Designing an antibody against a Hyphomicrobiales DNA-binding protein

The target is a DNA-binding protein from Hyphomicrobiales, or possibly one domain of it. The site consists of two helical stretches and adjoining loops.

Target sequence: MSETQKLLREIEEFVRVSPMSETTFGRKAVNDGKLVPRLRAGGSVTLEKAADIRRFIAANAATVAGHSPAVSANRDAEITGGAA

Starting antibody Fv: VH: EVQLLESGGGLVQPGGSLRLSCAVSGIDIEFILINWVRQAPGKGLEWIGIIIVLDITVYATWAKGRFTISRDNSKNTVYLQMNSLRAEDTAVYYCARAPGREHRGRGIHLWGQGTLVTVSS VL: DIQMTQSPSSVSASVGDRVTITCQSSPSVENSYLSWYQQKPGKAPKLLIYEVSNLQSGVPSRFSGSGSGTDFTLTISSLQPEDFATYYCGGSSGNSLAFTFGGGTKVEIK

Predicted complex (target, then binder):
Amino acid sequence: MSETQKLLREIEEFVRVSPMSETTFGRKAVNDGKLVPRLRAGGSVTLEKAADIRRFIAANAATVAGHSPAVSANRDAEITGGAA
Amino acid sequence: EVQLLESGGGLVQPGGSLRLSCAVSGIDIEFILINWVRQAPGKGLEWIGIIIVLDITVYATWAKGRFTISRDNSKNTVYLQMNSLRAEDTAVYYCARAPGREHRGRGIHLWGQGTLVTVSS
Amino acid sequence: DIQMTQSPSSVSASVGDRVTITCQSSPSVENSYLSWYQQKPGKAPKLLIYEVSNLQSGVPSRFSGSGSGTDFTLTISSLQPEDFATYYCGGSSGNSLAFTFGGGTKVEIK
Repeated sequence: MSETQKLLREIEEFVRVSPMSETTFGRKAVNDGKLVPRLRAGGSVTLEKAADIRRFIAANAATVAGHSPAVSANRDAEITGGAA
Repeated sequence: EVQLLESGGGLVQPGGSLRLSCAVSGIDIEFILINWVRQAPGKGLEWIGIIIVLDITVYATWAKGRFTISRDNSKNTVYLQMNSLRAEDTAVYYCARAPGREHRGRGIHLWGQGTLVTVSS
Repeated sequence: DIQMTQSPSSVSASVGDRVTITCQSSPSVENSYLSWYQQKPGKAPKLLIYEVSNLQSGVPSRFSGSGSGTDFTLTISSLQPEDFATYYCGGSSGNSLAFTFGGGTKVEIK
């Protein structure tokens, strides 16, 4: 499995359990609503963008006192604004 | 085809620690999402936490600090580490898979058989 | 973490009865996270309904789910002998992956 295929799989599995669409994911993570279709078509991203994407997943997955954490699971995410 | 099997339950004293295992067969665990859920005798289901991609974990507020979920991809196994155990932690503990590729959301469709943990003096 | 209030806590019913179980959340549940489970004594729970109203494969059509936001309902249109069990809702808000089950509803033979 290539690094791009691994990144795409990570995005797909996160989006499957997230309320956001693939388009919204791409727009919010790297300001590119076409990210996911492009990766499926064999496109790539820079290492910097891949790190940004993984950081976005971590920031949007976790809960702290009922709100999204900033960096690791179960930590508050001031930047994400916690919708509760 | 995909199966989950919990193990490691047993009798432990208050204040003790115990690590439960969830052995997964039929699929690699690197990218699948595994919940831990418990049920005290005669009581309802209680969600503990989930491990998702990138080893990110999310916990119920009551479980934070005492319970830790991890995985070892080389053993295709997910773990629940439980510390500072109390009588109230006596329960059957299940590991359970979040939905496969065909479903969005959090429907928990594949459950292990459960393993009993008894915390008693 | 959200609160899920399930009612009634138990119901006595006869075969053929229509049974309705409700689940109320505070705050709102993301609809794609709302699911219903059946559990019989000594067994692991079984997924019945996912995403509010979609029947899991192999689940009889007498089960149905409805609702949105804070109020959700599981209906069994004509209770069968194999439906005597405990039922749970479960879900989470749209801003976290933290999940909560309702307290359960035991459906018993009258």

Numbering is sequential along each chain. All structures and binding effects here are computed predictions, not experimental findings.

Initially, the antibody's CDR-H1 and CDR-H2 loops cover the helices, CDR-H3 lies around target Arg16, and the light chain reaches target Val17, Pro19 and Ala61. Each trial modifies the incumbent, the best design so far, and is judged against it.

What happens with heavy-chain T57G, R101G and R104H?

Result: The set is predicted to be severely damaging. In CDR-H3, Arg101 lies against target Arg16, while Arg104 hydrogen-bonds to the target backbone at Val15, Ser18 and Met20. The variant cannot be placed reliably, so lost bonds and glycine's flexibility are only possible causes.

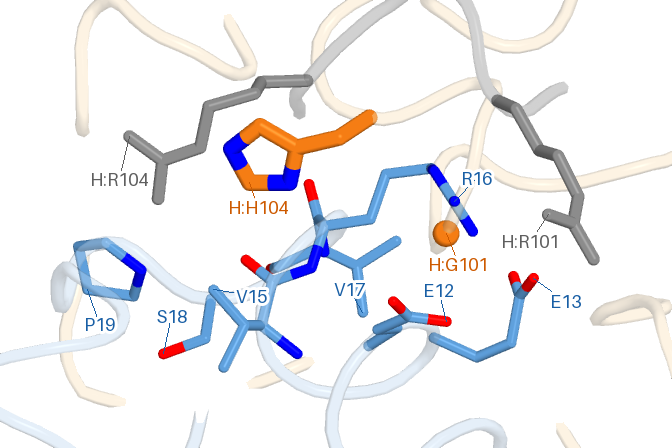
Heavy-chain R104H and R101G overlaid on the incumbent's pose near target Val15, Arg16 and Ser18, with old side chains gray, new ones orange and target residues blue. Only one of the repeated predictions is pictured each time, with dashes for its possible hydrogen bonds; the text goes by what most predictions agree on, which may be fewer bonds.

How about heavy-chain F31Y and G100N with light-chain N95Q?

Result: Severe damage is predicted, with no dependable pose. Phe31 in CDR-H1 nestles among target Met1, Lys6, Arg9 and Glu10, whereas the other two positions only graze the target. An added hydroxyl may fit poorly there, though this trial cannot isolate it.

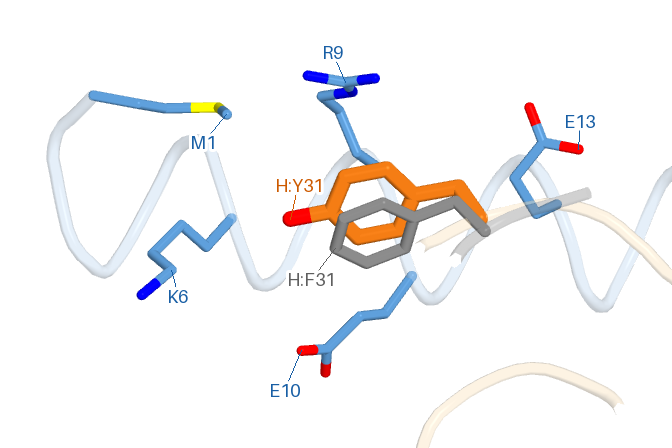
Heavy-chain F31Y beside target Met1, Lys6, Arg9 and Glu10.

What do heavy-chain R101E, H103Y and R104K do to CDR-H3?

Result: They are predicted to be tolerated, without gain, so the incumbent stays. Glu101 removes a positive charge near target Arg9 and Arg16 and forms a backbone hydrogen bond with the latter. Lys104 still bonds to target Ser18 and Met20 but loses Val15, and position 103 remains marginal. Gains and losses may cancel.

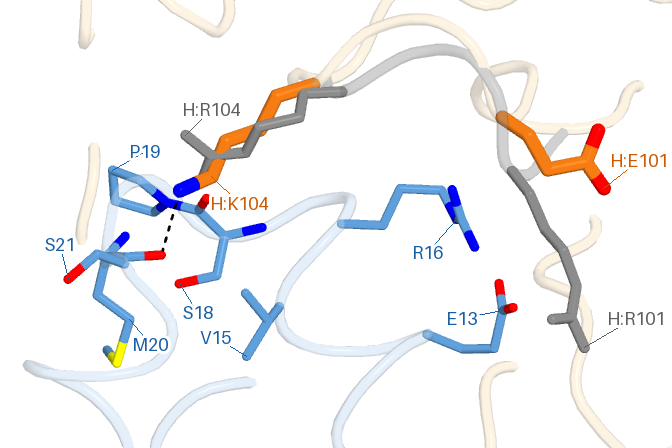
Heavy-chain R104K and R101E near target Val15, Arg16, Ser18 and Met20.

And if heavy-chain R101E comes with light-chain Y33F and N95S?

Result: This is predicted to be advantageous and becomes the incumbent. Glu101 again bonds to target Arg16, plausibly also easing repulsion. In CDR-L1, Phe33 gives up tyrosine's hydrogen bond to target Val17 but reaches Pro19, while Ser95 in CDR-L3 stays peripheral. As the pose shifts, heavy-chain Pro99 meets target Arg16 and Val17, and heavy-chain Glu30 loses its salt bridge to target Lys6. Credit belongs to the set.

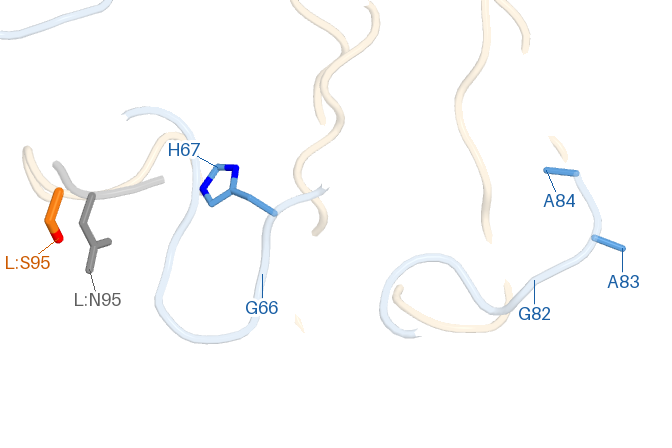
Light-chain N95S near target Gly66 and His67.

What comes of heavy-chain F31W and L54W with light-chain L97Y?

Result: These are predicted to be highly damaging, and no credible pose emerges. All enlarge contact residues: besides Phe31, Leu54 in CDR-H2 meets target Glu10, Arg54 and Ile57, and Leu97 in CDR-L3 meets target Val17 and Ala61. Crowding is a reasonable guess.

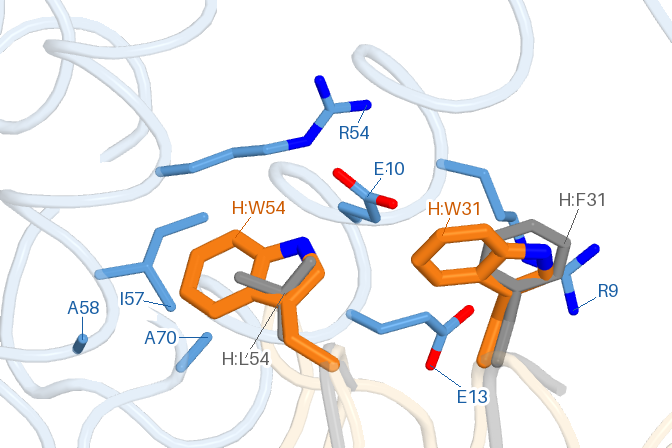
Heavy-chain L54W and F31W overlaid on the incumbent's pose near target Glu10, Arg54 and Ile57.

How do heavy-chain F31Y, Y59H and R106H fare with light-chain G94D?

Result: The prediction is strongly damaging. Tyr31 keeps target Arg9 and Glu10 but loses Met1 and Lys6, and heavy-chain Glu101 loses its hydrogen bond. Contacts at the other mutated positions change little, which casts suspicion on Tyr31 without proof.

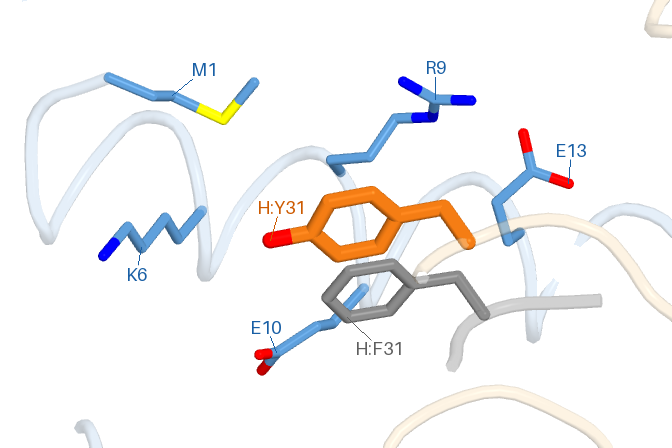
Heavy-chain F31Y among target Met1, Lys6, Arg9 and Glu10.

What about heavy-chain V58Y and E101Y with light-chain E30L?

Result: They are predicted to be very damaging. Tyrosines replace a valine skimming target Ala61 and the glutamate beside target Arg16, while leucine replaces a glutamate against target Pro19. Extra bulk or lost negative charge could matter, but there is no trustworthy pose to check.

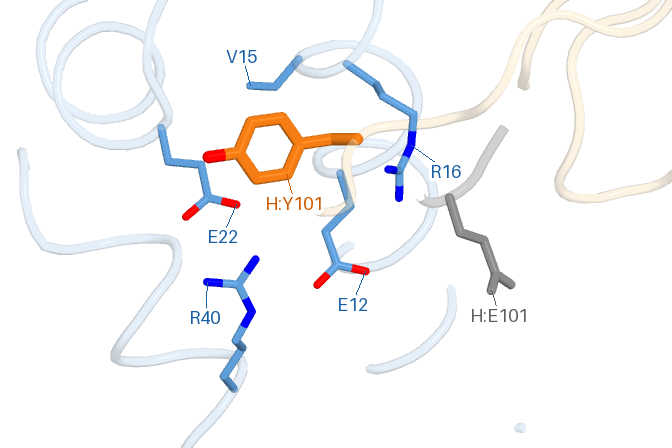
Heavy-chain E101Y overlaid on the incumbent's pose near target Val15 and Arg16.

What follows from heavy-chain R104W and light-chain S96V?

Result: The pair is predicted to be severely damaging, leaving the pose uncertain. Arg104 bonds to the backbone of target Val15 and lies along Arg16, a reach that rigid tryptophan may not reproduce. Ser96 only brushes target Thr63.

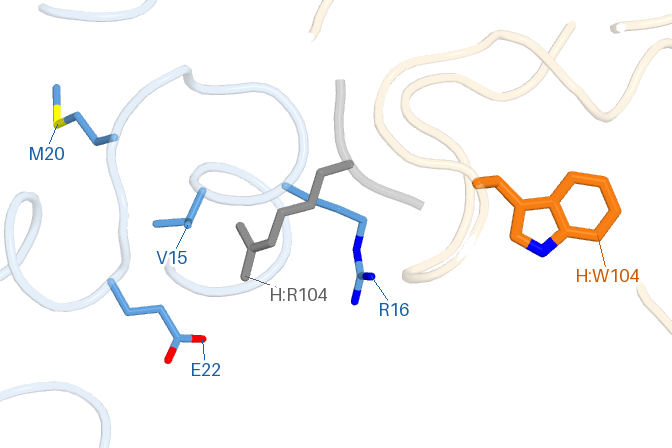
Heavy-chain R104W overlaid on the incumbent's pose near target Val15, Arg16 and Met20.

How does the design respond to light-chain E30F, S93G and G94S?

Result: The trio is predicted to be tolerated, about level with the incumbent, which stays. Phe30 keeps contact with target Pro19, Ser94 settles against it, and Gly93 makes no lasting contact. The heavy-chain Glu30 salt bridge returns, yet the added contacts bring no evident benefit.

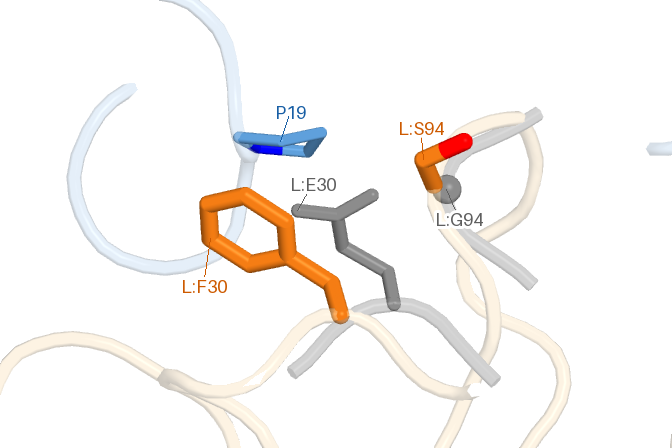
Light-chain E30F and G94S beside target Pro19.

What if heavy-chain V53P and L54I join light-chain E30Q and G94N?

Result: Heavy damage is predicted. Pro53 still meets target Glu10 and Glu13, and the other mutated positions also keep their partners, so contacts do not explain this. Proline and branched isoleucine might strain CDR-H2.

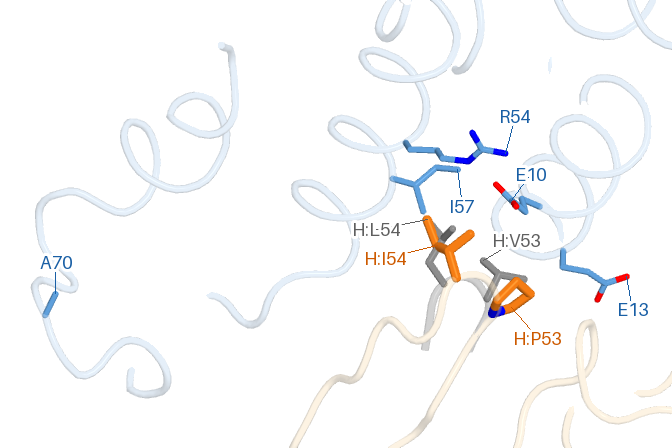
Heavy-chain L54I and V53P near target Glu10, Glu13, Arg54 and Ile57.

What would heavy-chain L33E and light-chain S96G do?

Result: They are predicted to be highly damaging, with no reliable placement. Leu33 in CDR-H1 rests on target Val17, and burying a carboxylate against that nonpolar side chain is probably costly. Glycine might also loosen CDR-L3.

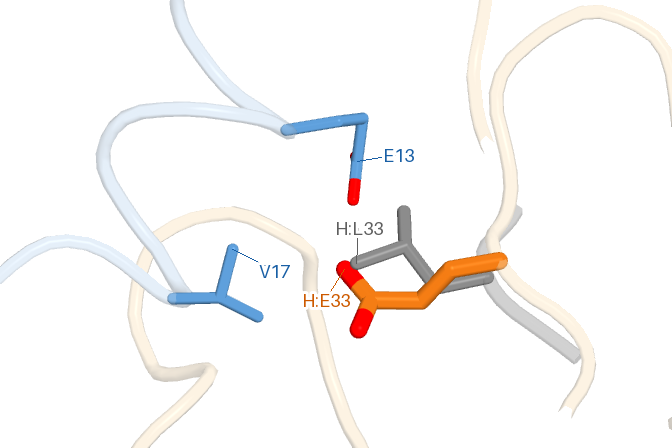
Heavy-chain L33E overlaid on the incumbent's pose near target Glu13 and Val17.

How about heavy-chain F31Y and T57S with light-chain L97F?

Result: This combination is predicted to be strongly damaging. Phe97 additionally reaches target Phe14, but Tyr31 loses target Lys6, and heavy-chain Val53 leaves target Glu10 and Glu13. Ser57 stays off the interface. Either enlarged side chain may displace the antibody.

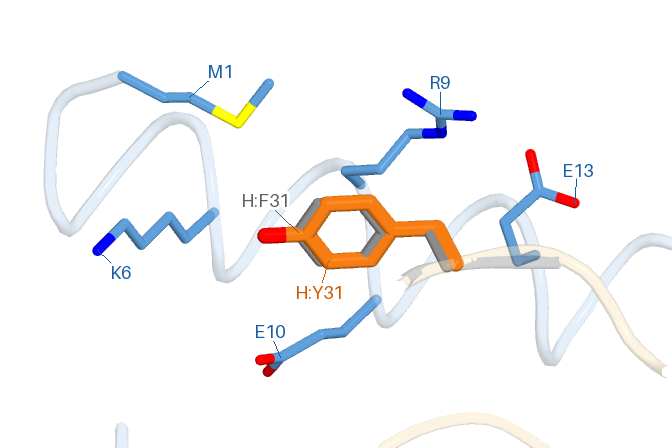
Heavy-chain F31Y with target Met1, Lys6, Arg9 and Glu10.

Where do heavy-chain I32A, L54A and H103R lead, together with light-chain E30L?

Result: They are predicted to be advantageous and are carried forward. Ala54 loses target Ile57 and only skims Glu10 and Arg54. Arg103 still grazes target Arg16, Leu30 offers target Pro19 a nonpolar partner, and Ala32 makes no stable contact. Smaller side chains may let the antibody settle differently, though no single mutation is isolated.

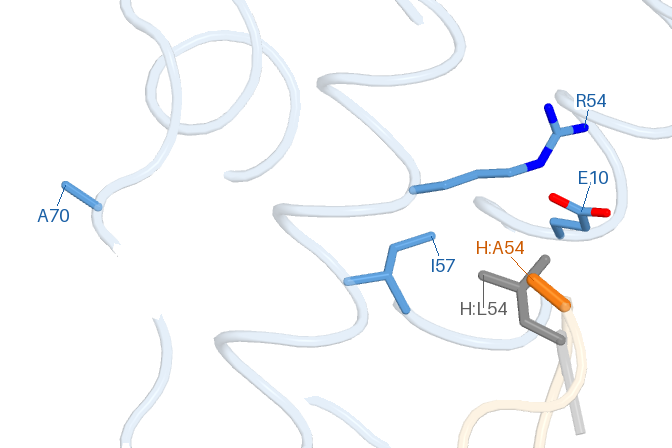
Heavy-chain L54A near target Glu10, Arg54 and Ile57.

What do heavy-chain I29V and light-chain V29I bring?

Result: The pair is predicted to be advantageous, giving a new incumbent. These CDR-H1 and CDR-L1 positions have no persistent target contact before or after, so contacts offer no explanation. The pose shifts, perhaps through altered loop packing.

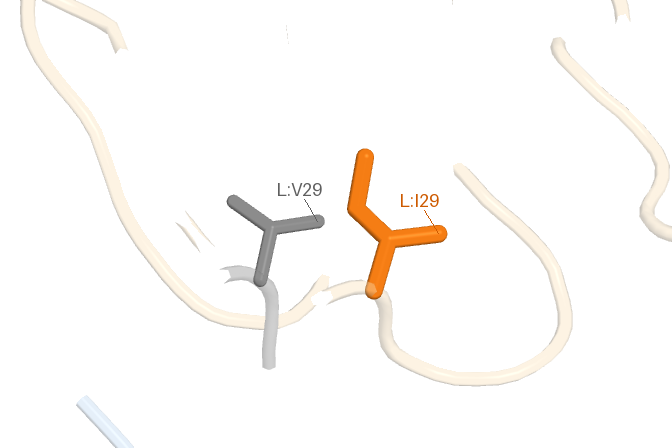
Light-chain V29I, with no target residue near enough to draw.

What happens with heavy-chain H109E and light-chain L34F and G94S?

Result: An advantage is predicted, and all are kept. Glu109 and Phe34 lie off the interface, and position 94 still just brushes target Pro19, so the effect may be indirect. In the shifted pose, heavy-chain Ala54 closes on target Arg54, and heavy-chain Arg103 and Arg106 gain backbone hydrogen bonds with target Arg16 and Val17, respectively. Contacts with target Met20 and Ala62 are lost.

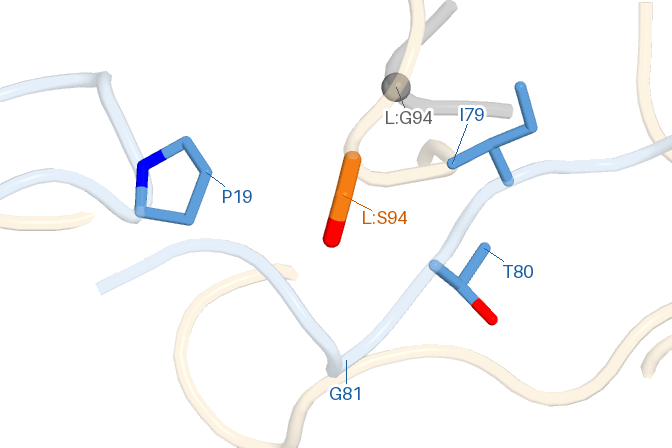
Light-chain G94S near target Pro19, Ile79 and Thr80.

And what of heavy-chain R106G with light-chain P27Y and S94R?

Result: These are predicted to be severely damaging. Gly106 loses arginine's hydrogen bond and packing with target Val17, which heavy-chain Pro99 also leaves, and heavy-chain Glu101 approaches the like-charged target Glu13. The light-chain replacements make only glancing contacts. Uncovering Val17 may outweigh the backbone bonds gained elsewhere.

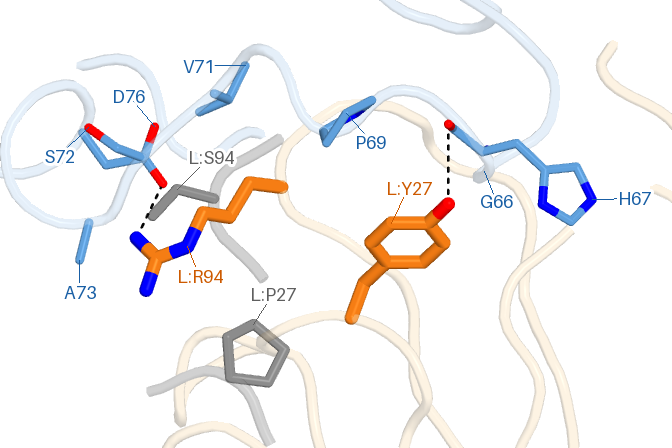
Light-chain S94R and P27Y near target Gly66, His67 and Pro69.

The best design overall carries heavy-chain I29V, I32A, L54A, R101E, H103R and H109E, with light-chain V29I, E30L, Y33F, L34F, G94S and N95S. It is predicted to be far better than the start, with a confidently modelled interface.

Final sequence: VH: EVQLLESGGGLVQPGGSLRLSCAVSGIDVEFALINWVRQAPGKGLEWIGIIIVADITVYATWAKGRFTISRDNSKNTVYLQMNSLRAEDTAVYYCARAPGEERRGRGIELWGQGTLVTVSS VL: DIQMTQSPSSVSASVGDRVTITCQSSPSILNSFFSWYQQKPGKAPKLLIYEVSNLQSGVPSRFSGSGSGTDFTLTISSLQPEDFATYYCGGSSSSSLAFTFGGGTKVEIK

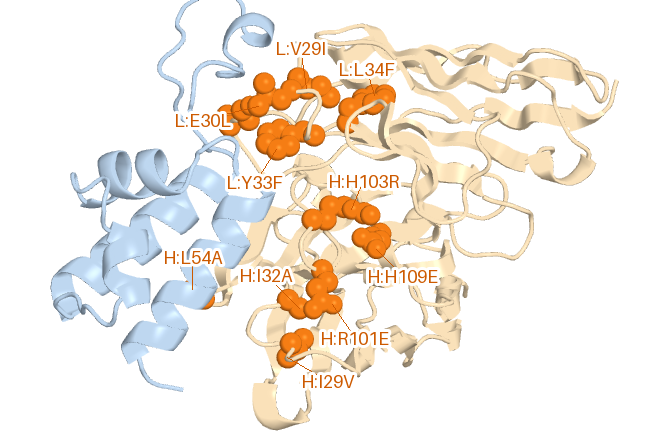
The final complex, with the target pale blue, the antibody pale orange and mutated side chains as orange spheres.

So what does this target want? The predictions favor nonpolar cover for target Val17 from heavy-chain Leu33 and Pro99 and light-chain Leu97, with light-chain Phe33 against target Pro19. They favor a CDR-H3 that forms backbone hydrogen bonds around target Arg16 and Val17, with long basic side chains at 104 and 106 and, tentatively, glutamate at 101. Along the helices, they favor heavy-chain Glu30 paired with target Lys6, phenylalanine at heavy-chain 31, and compact aliphatic residues at heavy-chain 53, 54, 56 and 58.

They disfavor sets that enlarge heavy-chain Phe31, put aromatic rings at heavy-chain 54 or 58 or light-chain 97, charge heavy-chain 33, or remove the basic side chain at heavy-chain 104 or 106. Because every trial combines mutations, each of these preferences remains an inference.